# Antibody substitutions against the DRBM domain of ribonuclease 3

The target is the double-stranded RNA-binding (DRBM) domain of ribonuclease 3 from Azobacteroides pseudotrichonymphae genomovar. CFP2. The binder, an antibody Fv, faces a site spanning helices, strands and loops.

Target sequence: NFKSKLFEWCQKHKILLQFQTLENFTDNNRNVVFQIQALLNNHIAGIGIGYSKRESQQHASQMTWRKIRT

Starting design: VH: EVQLVESGGGLVQPGRSLRLSCTASGFTFSDYFMSWVRQAPGKGLEWVAEINNFLGPVHTEYAESVKGRFTISRDDSKSIVYLQMNSLRTEDTALYYCTRDSDIIVPKKLNWLVAMDVWGKGTTVTVSS VL: DIQMTQSPSSVSASVGDRVTITCRASQSVSSTLNWYQQKPGKAPKLLIYAADSLQSGVPSRFSGSGSGTDFTLTISSLQPEDFASYFCQQWNMYYFTFGGGTKVEME

Modelled complex:
């Protein structure tokens, strides 16, 4: 789970992790699509898209994890 | 205009070393992962190495063919990515490109991926006795 | 490691022809597959990302399709500037792998 990994890493390194919803839109089938960005100490680190905030946070966390993993 | 310019190539004997440089301009360099990709004469493309952006501790990845011999690094203050090539072999002979690796949001797939959206023109390395 | 197999290795074609290039992954790569065009003596450029999305500035005669392990690049009506080499590329969170390339040449 990328969100859990990211949360633990940020706690260990005393980094502020925030998720912010950018904008919602609808797809061709009228499904709401969430776009969420992950920030580390106010720097944009990842962006995720999904049919739920949870899914979007996971995608954003995956992108962020790629940038900070060792 | 977004640009990558490689330099440092040349003719070198097996076992020796070279350092390649890639100078970036026209974008916020520190925001991007960078890679080196090589192309042997008459052959296809081979990814060689990548280095992450400024957000985390330095993280690098290497192709198995160069692991232990090549080191990628960057100097964000100068907007330069380097490739230190040690213990060179004849099979390292190639045109070496640097690339900007971009995160691309793909709304219709509800995900994202990475692609090399900017390439330099390359610098030639020839390893020969 | 994921291996990418392209076919054919070369194709001779005339202006106006439909050209189809295939790329097969040794294991599923979903839709995280990119295509690059390399004209003679030039650096590659990104052509298609995510299997079927055209990069900005790429003419609509180019299209991509496929998912999982099997992907195709199609040029619906070949133009003189399309004589080039084409490479597929997978990205899997850790590394890139290119296919061996397909050279599209005149005649």
């Amino acid at each position: 789970n990328f969100k859990s990994k990211l949360f633990e890493w940020c706690q260990k390194h005393k980094i502020l992790l925030q998720f912010q919803t950018l904008e919602n839109f609808t797809d061709n089938n009228r499904n709401v699509v969430f776009q969420i960005q992950a920030l580390l100490n106010n720097h944009i680190a990842g962006i995720g898209i999904g049919y739920s905030k949870r899914e979007s946070q996971q995608h954003a966390s995956q992108m962020t994890w790629r940038k900070i993993r060792t | 205009e977004v640009q990558l310019v490689e330099s440092g190539g040349g003719l070198v004997q097996p076992g020796r070393s070279l350092r390649l440089s890639c100078t970036a301009s026209g974008f916020t360099f520190s925001d991007y992962f960078m890679s080196w990709v090589r192309q042997a004469p008459g052959k296809g493309l081979e990814w060689v190495a990548e280095i992450n952006n400024f957000l985390g501790p330095v993280h690098t990845e290497y192709a198995e063919s160069v692991k232990g011999r090549f080191t990628i690094s960057r100097d964000d203050s100068k907007s330069i990515v380097y490739l230190q090539m040690n213990s060179l072999r004849t099979e390292d002979t190639a045109l070496y490109y640097c690339t900007r690796d971009s995160d691309i949001i793909v709304p219709k797939k509800l995900n994202w991926l990475v692609a090399m959206d900017v390439w330099g023109k390359g610098t030639t390395v020839t390893v020969s006795s | 490691d994921i291996q990418m197999t392209q076919s054919p290795s070369s194709v001779s074609a005339s202006v106006g022809d439909r050209v189809t290039i295939t790329c097969r992954a040794s294991q599923s790569v979903s839709s995280t597959l990119n295509w690059y065009q390399q004209k003679p003596g030039k650096a590659p450029k990104l052509l298609i990302y995510a299997a079927d999305s055209l990069q900005s500035g790429v003419p609509s005669r180019f299209s991509g399709s496929g998912s999982g392990t099997d992907f195709t690049l199609t040029i619906s009506s070949l133009q003189p500037e399309d004589f080039a080499s084409y490479f597929c590329q997978q990205w899997n969170m850790y590394y890139f792998t290119f296919g061996g390339g397909t050279k599209v040449e005149m005649e």

Binder residues carry the prefix VH or VL, and unprefixed residues belong to the target. Numbering runs sequentially along each chain and follows no antibody scheme. Every structure and outcome here comes from computed predictions rather than measurements.

## VH P to F at position 57

Does P to F at VH position 57 undermine what the starting design already does well? No, it builds on it, with a large predicted gain.

In CDR-H2, VH P57 touches W9 and T70, whereas phenylalanine lies against W9, H13 and I15. Contacts also shift nearby: VH F54 reaches I44 and A45, VH E50 forms a salt bridge with R66, and VH N52 loses a hydrogen bond. Replacing rigid proline with another hydrophobic residue may let the loop settle better. This becomes the working design.

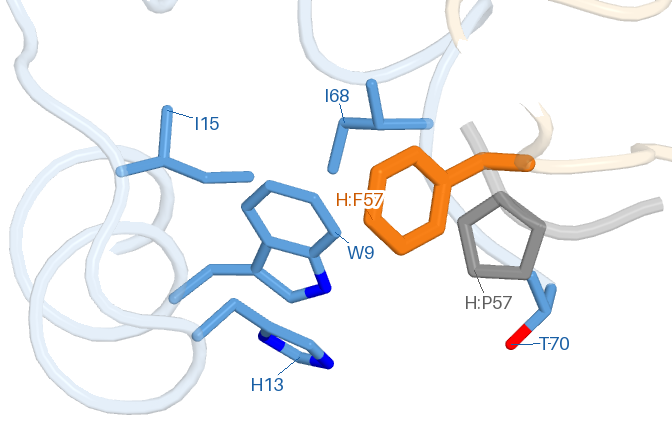
VH P to F at position 57 beside W9, H13 and I15, with the old side chain gray, the new one orange and target residues blue. In every panel, a dashed line is a polar contact in that particular model; a bond that most other predictions lack is treated as absent in the text.

## VH D to E at position 103

Is binding worse or better with D to E at VH position 103? Better, the prediction says.

In the working design, this CDR-H3 aspartate touches M63 and pairs with R66. Glutamate keeps both contacts and also pairs with K67, probably because its extra methylene extends the charge's reach. The substitution is carried forward.

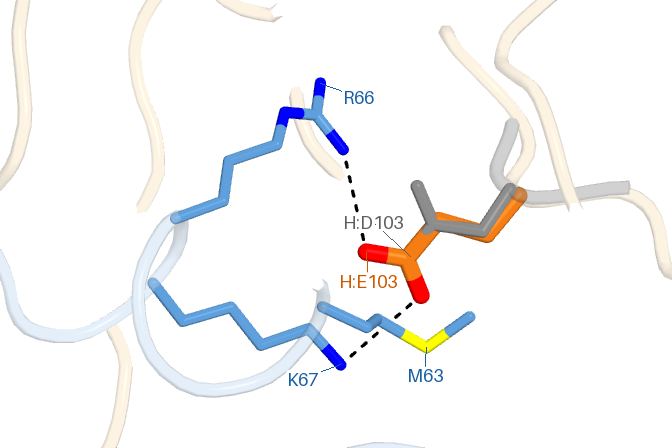
VH D to E at position 103, with M63, R66 and K67.

## VH L to I at position 55, VH D to E at position 101, VL S to F at position 31

Which binds more strongly, this triple variant or the working design? The variant is predicted to be stronger.

VH E101 forms a salt bridge with R66, where aspartate has no lasting contact. VH I55 touches H43 as leucine does, and VL position 31 makes no steady contact either way. The salt bridge is a plausible cause, but no design isolates it. All three substitutions enter the working design.

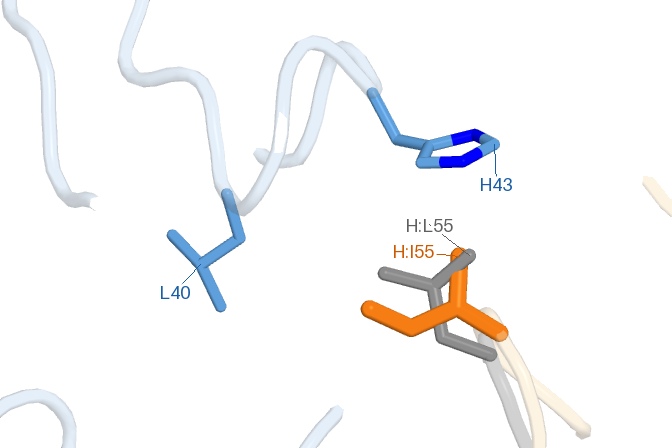
VH L to I at position 55, with L40 and H43.

## VH N to G at position 111

Does N to G at VH position 111 give a better, worse or equivalent binder? A worse one, as modelled.

Asparagine rests against target H59, while glycine only grazes I49. Neighbouring VH W112 also loses its packing and hydrogen bond with that histidine, suggesting that flexible glycine loosens this stretch of CDR-H3. The asparagine stays.

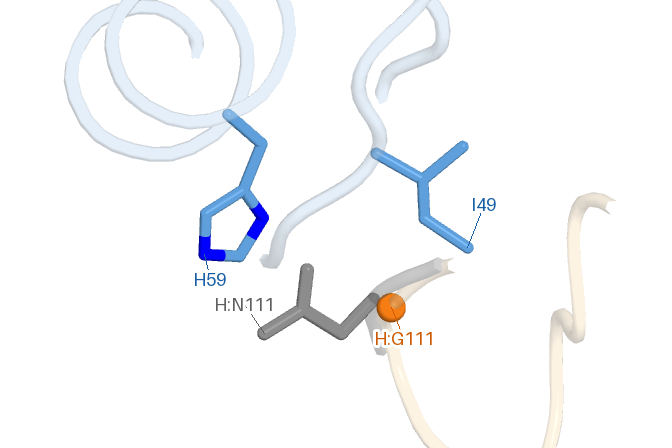
VH N to G at position 111, with target I49 and H59.

## VH V to W at position 106

Is it true that V to W at VH position 106 leaves binding unaffected? No, predicted binding drops.

Both side chains merely brush I49, so the added bulk buys no packing. Meanwhile VH P107 loses F25 and VL M93 loses R66, perhaps because the large ring shifts the loop. Valine is retained.

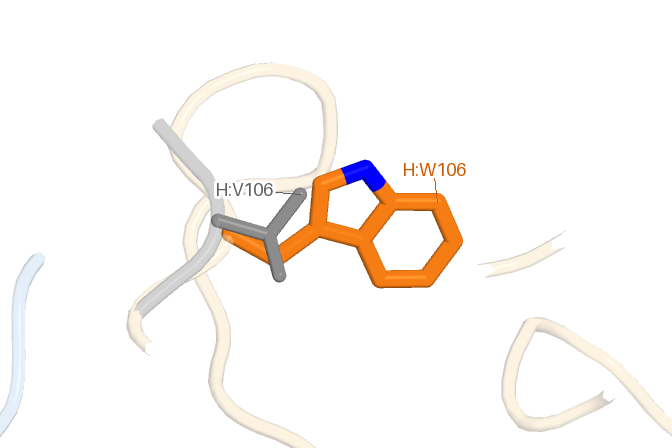
VH V to W at position 106, with no target residue near enough to draw.

## VH F to Y at position 33

What does F to Y at VH position 33 do to affinity? It leaves predicted affinity about where it is.

Either CDR-H1 ring lies against R66 and K67. Tyrosine adds a hydrogen bond to the R66 backbone, which may only repay the cost of taking its hydroxyl out of water. The working design keeps phenylalanine.

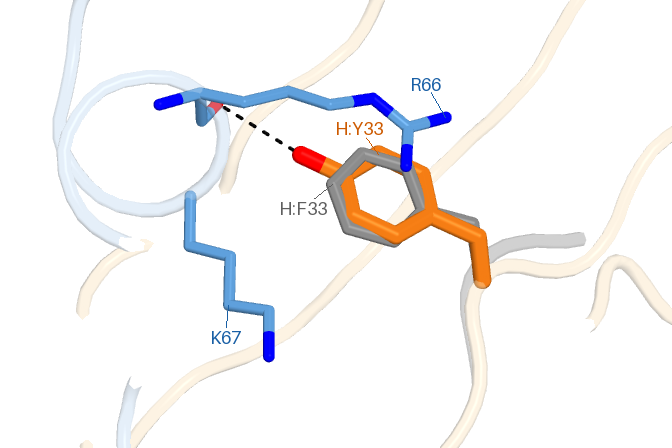
VH F to Y at position 33, with R66 and K67.

## VH E to R at position 103

Does E to R at VH position 103 undermine the working design? Yes, predicted binding is far weaker.

Arginine still touches M63, but it forfeits the salt bridges to R66 and K67 and puts positive charge beside K67. Trading attraction for repulsion probably outweighs the polar contacts gained elsewhere. Glutamate stays.

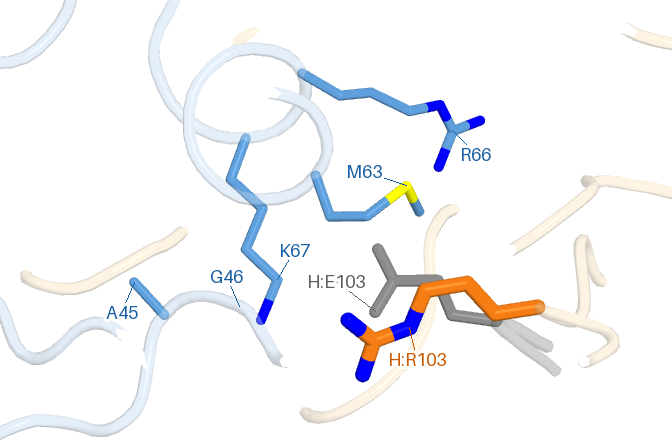
VH E to R at position 103, with M63, R66 and K67.

## VH I to T at position 55, L to T at position 110, W to F at position 112

Is binding worse or better with these three substitutions? Far worse, by prediction.

VH T55 still touches H43. VH T110 keeps Y51 and its backbone hydrogen bond to target H59, but gives up leucine's contacts with V33 and G50. VH F112 keeps Q62 and M63 but loses tryptophan's packing and hydrogen bond with target H59, having no ring NH to donate. The CDR-H3 losses look responsible, though their shares cannot be separated. None is kept.

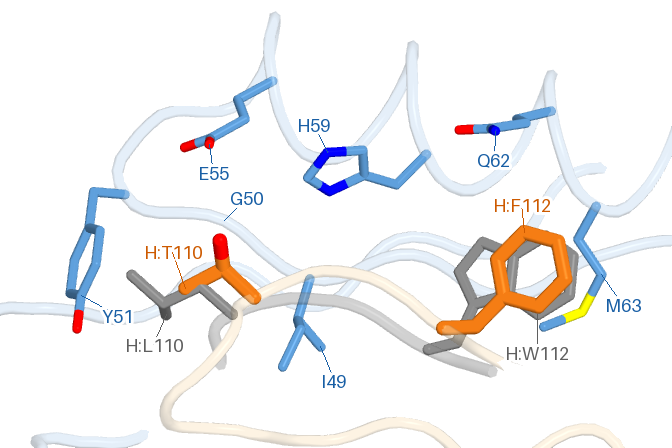
VH L to T at position 110 and W to F at position 112, with target G50, Y51, H59, Q62 and M63.

## VH F to V at position 57

How does F to V at VH position 57 rank against the working design? The two look equivalent in predicted binding.

Valine keeps W9 and exchanges H13 and I15 for I68. The earlier gain here therefore seems not to require an aromatic ring, and may owe more to removing proline. Phenylalanine remains.

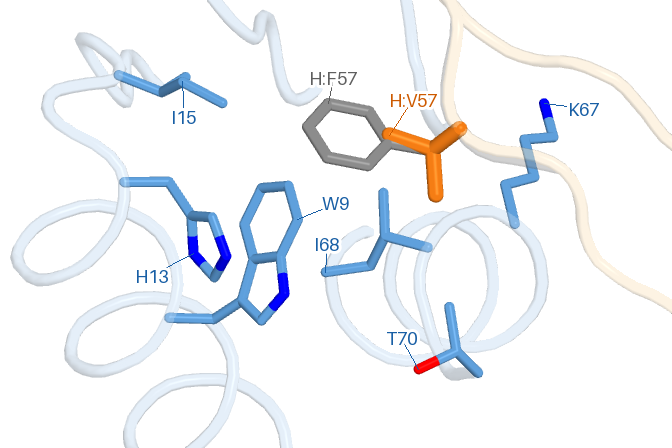
VH F to V at position 57, with W9, H13, I15 and I68.

## VH F to V at position 54, E to Q at position 101, I to D at position 105

Is this combination a better, worse or equivalent binder? It is predicted to be far worse.

The variant cannot be placed reliably on the target, so its contacts are unknown. It shrinks a well-packed ring at VH position 54, neutralizes a partner of R66, and puts a charge where VH I105 meets I47 and I49. Any of these could contribute, and all are set aside.

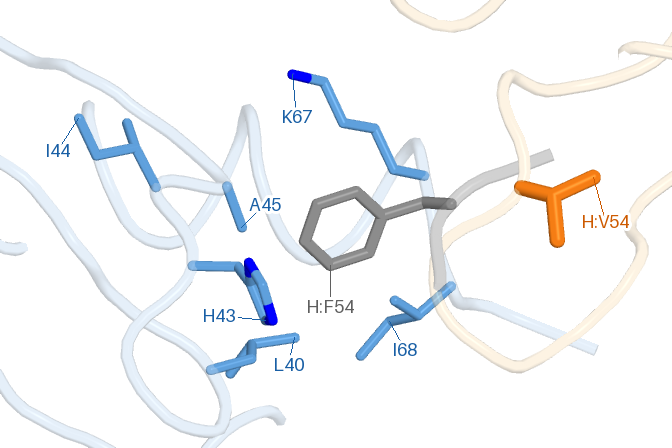
VH F to V at position 54, with L40, H43, I44 and A45.

## VH F to L at position 33, I to L at position 55, N to G at position 111

Would these three substitutions leave binding unaffected? No, predicted binding falls sharply.

VH L33 scarcely reaches R66 and K67, where the ring packs. VH L55 adds L40 to its H43 contact. VH G111 again loses target H59, as does VH W112. The drop exceeds that for glycine alone, suggesting a further cost from one or both leucines. The working design is unchanged.

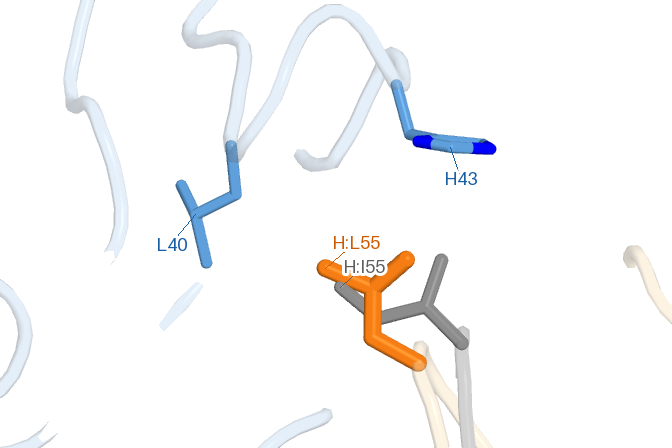
VH I to L at position 55, with L40 and H43.

## VH P to V at position 107

A basic question: what does P to V at VH position 107 do to affinity? It leaves computed affinity essentially alone.

Both residues rest against F25, so a small nonpolar side chain seems sufficient beside this strand. Proline is retained.

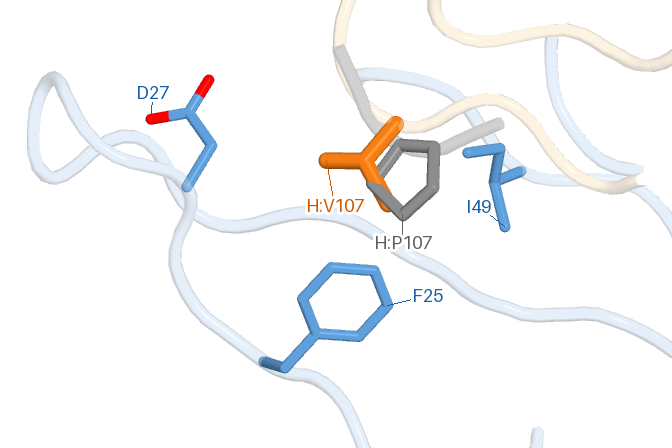
VH P to V at position 107, with F25, D27 and I49.

## VH I to V at position 105

Does I to V at VH position 105 undermine what the working design does well? No, it is predicted to keep pace.

Valine, one carbon smaller, keeps I49 and loses I47. The remaining hydrophobic contact appears to be enough. Isoleucine stays.

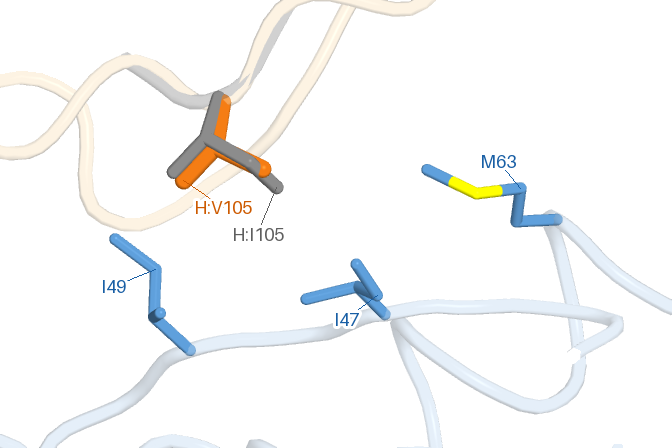
VH I to V at position 105, with I47, I49 and M63.

## VH F to D at position 54

Is binding worse or better with F to D at VH position 54? Worse, as computed.

Phenylalanine nestles among L40, H43, I44, A45 and K67, while aspartate holds no lasting contact. A short, charged side chain probably suits this largely nonpolar patch poorly, and new contacts from its loop neighbours do not make up the loss. The ring is kept.

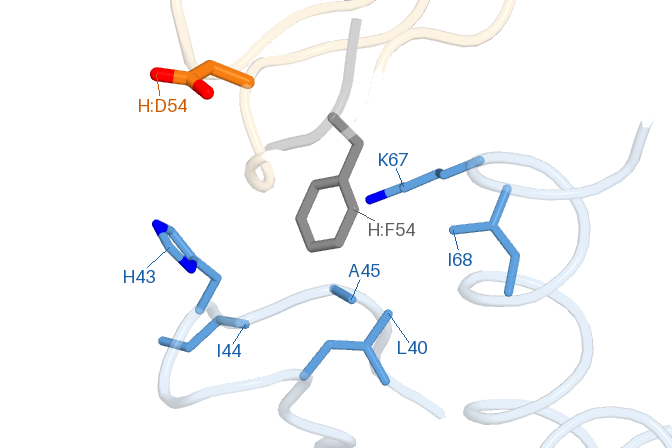
VH F to D at position 54, with L40, H43, I44, A45 and K67.

## VH P to R at position 107, VH N to G at position 111, VL M to P at position 93

Which binds more strongly, this combination or the working design? The working design is predicted to, and it stays.

VH R107 keeps F25 and adds a hydrogen bond to Q35. VL P93 keeps the backbone hydrogen bond to R69 but loses methionine's packing against Q62 and R66. VH G111 loses target H59, and both its neighbours lose their hydrogen bonds to that residue. Glycine is harmful by itself and could account for the decline.

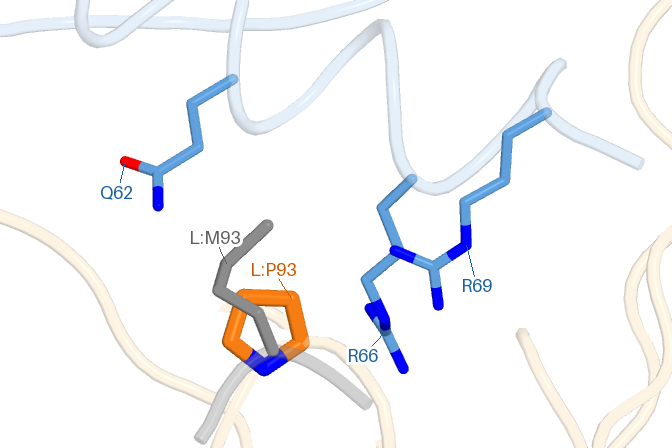
VL M to P at position 93, with Q62, R66 and R69.

## VL W to F at position 91

Does W to F at VL position 91 make a better, worse or equivalent binder? An equivalent one, by prediction.

Both CDR-L3 rings lie against R66, so the smaller aromatic seems adequate, even though VL M93 loses its contact with that arginine. Tryptophan remains.

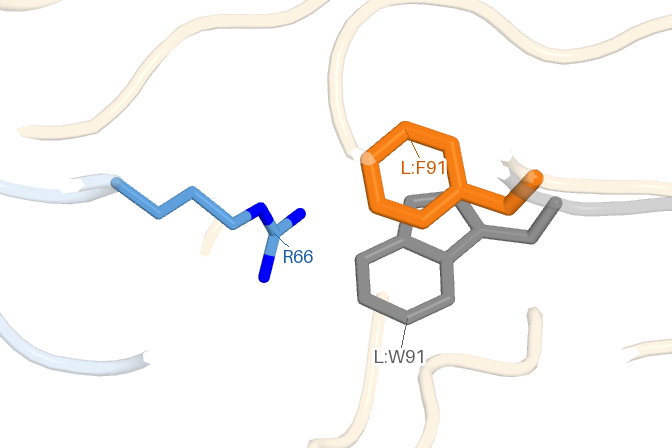
VL W to F at position 91, with R66.

## VH E to D at position 50

Is it true that E to D at VH position 50 leaves binding unaffected? Yes, modelled binding is essentially the same.

The shorter aspartate hardly reaches R66, and the salt bridge is lost. VH E101 and VH E103 still pair with R66, which may make this bridge dispensable. Glutamate is retained.

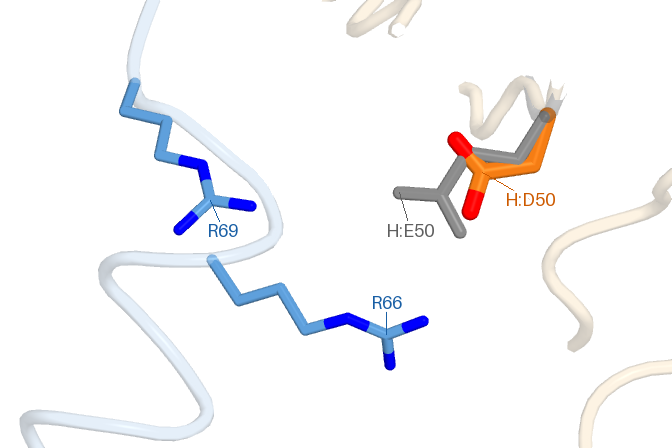
VH E to D at position 50, with R66 and R69.

## VL Y to I at position 94

What does Y to I at VL position 94 do to affinity? Predicted affinity holds steady.

Tyrosine lies against R69, whereas isoleucine only skims it, suggesting that this contact contributes little. The working design keeps tyrosine.

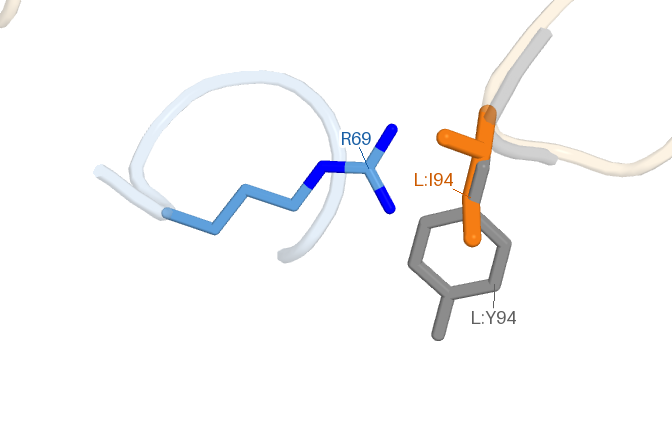
VL Y to I at position 94, with R69.

## The resulting design and what the target wants

The best design, predicted to bind far better than the start, carries VH P to F at position 57, D to E at positions 101 and 103, and L to I at position 55, along with VL S to F at position 31.

Final design: VH: EVQLVESGGGLVQPGRSLRLSCTASGFTFSDYFMSWVRQAPGKGLEWVAEINNFIGFVHTEYAESVKGRFTISRDDSKSIVYLQMNSLRTEDTALYYCTRESEIIVPKKLNWLVAMDVWGKGTTVTVSS VL: DIQMTQSPSSVSASVGDRVTITCRASQSVSFTLNWYQQKPGKAPKLLIYAADSLQSGVPSRFSGSGSGTDFTLTISSLQPEDFASYFCQQWNMYYFTFGGGTKVEME

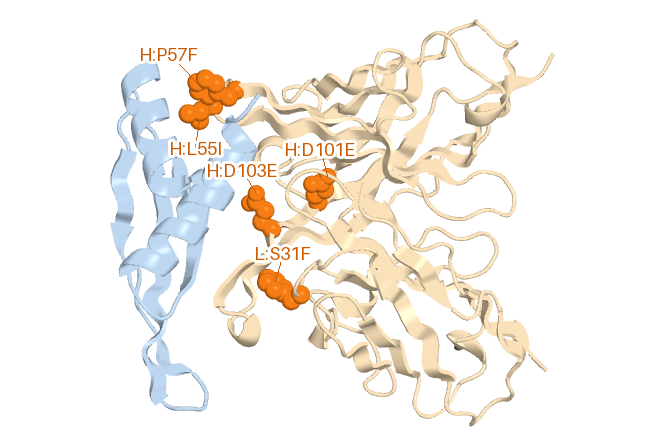
The whole final complex, with the target pale blue, the binder pale orange and side chains that differ from the start as orange spheres.

The predictions favor negative charge facing R66 and K67, most clearly glutamate at VH position 103 and possibly at VH position 101. Beside them, either phenylalanine or tyrosine serves at VH position 33. In CDR-H2, they favor phenylalanine at VH position 54, against the patch around L40 and I44, and phenylalanine or valine over proline at VH position 57, against W9. Around target H59, they favor keeping VH L110, VH N111 and VH W112 together, although only the asparagine is tested alone.

Modest substitutions are tolerated singly at VH positions 50, 105 and 107 and VL positions 91 and 94. The predictions argue against positive charge at VH position 103, aspartate at VH position 54, glycine at VH position 111 and bulky tryptophan at VH position 106.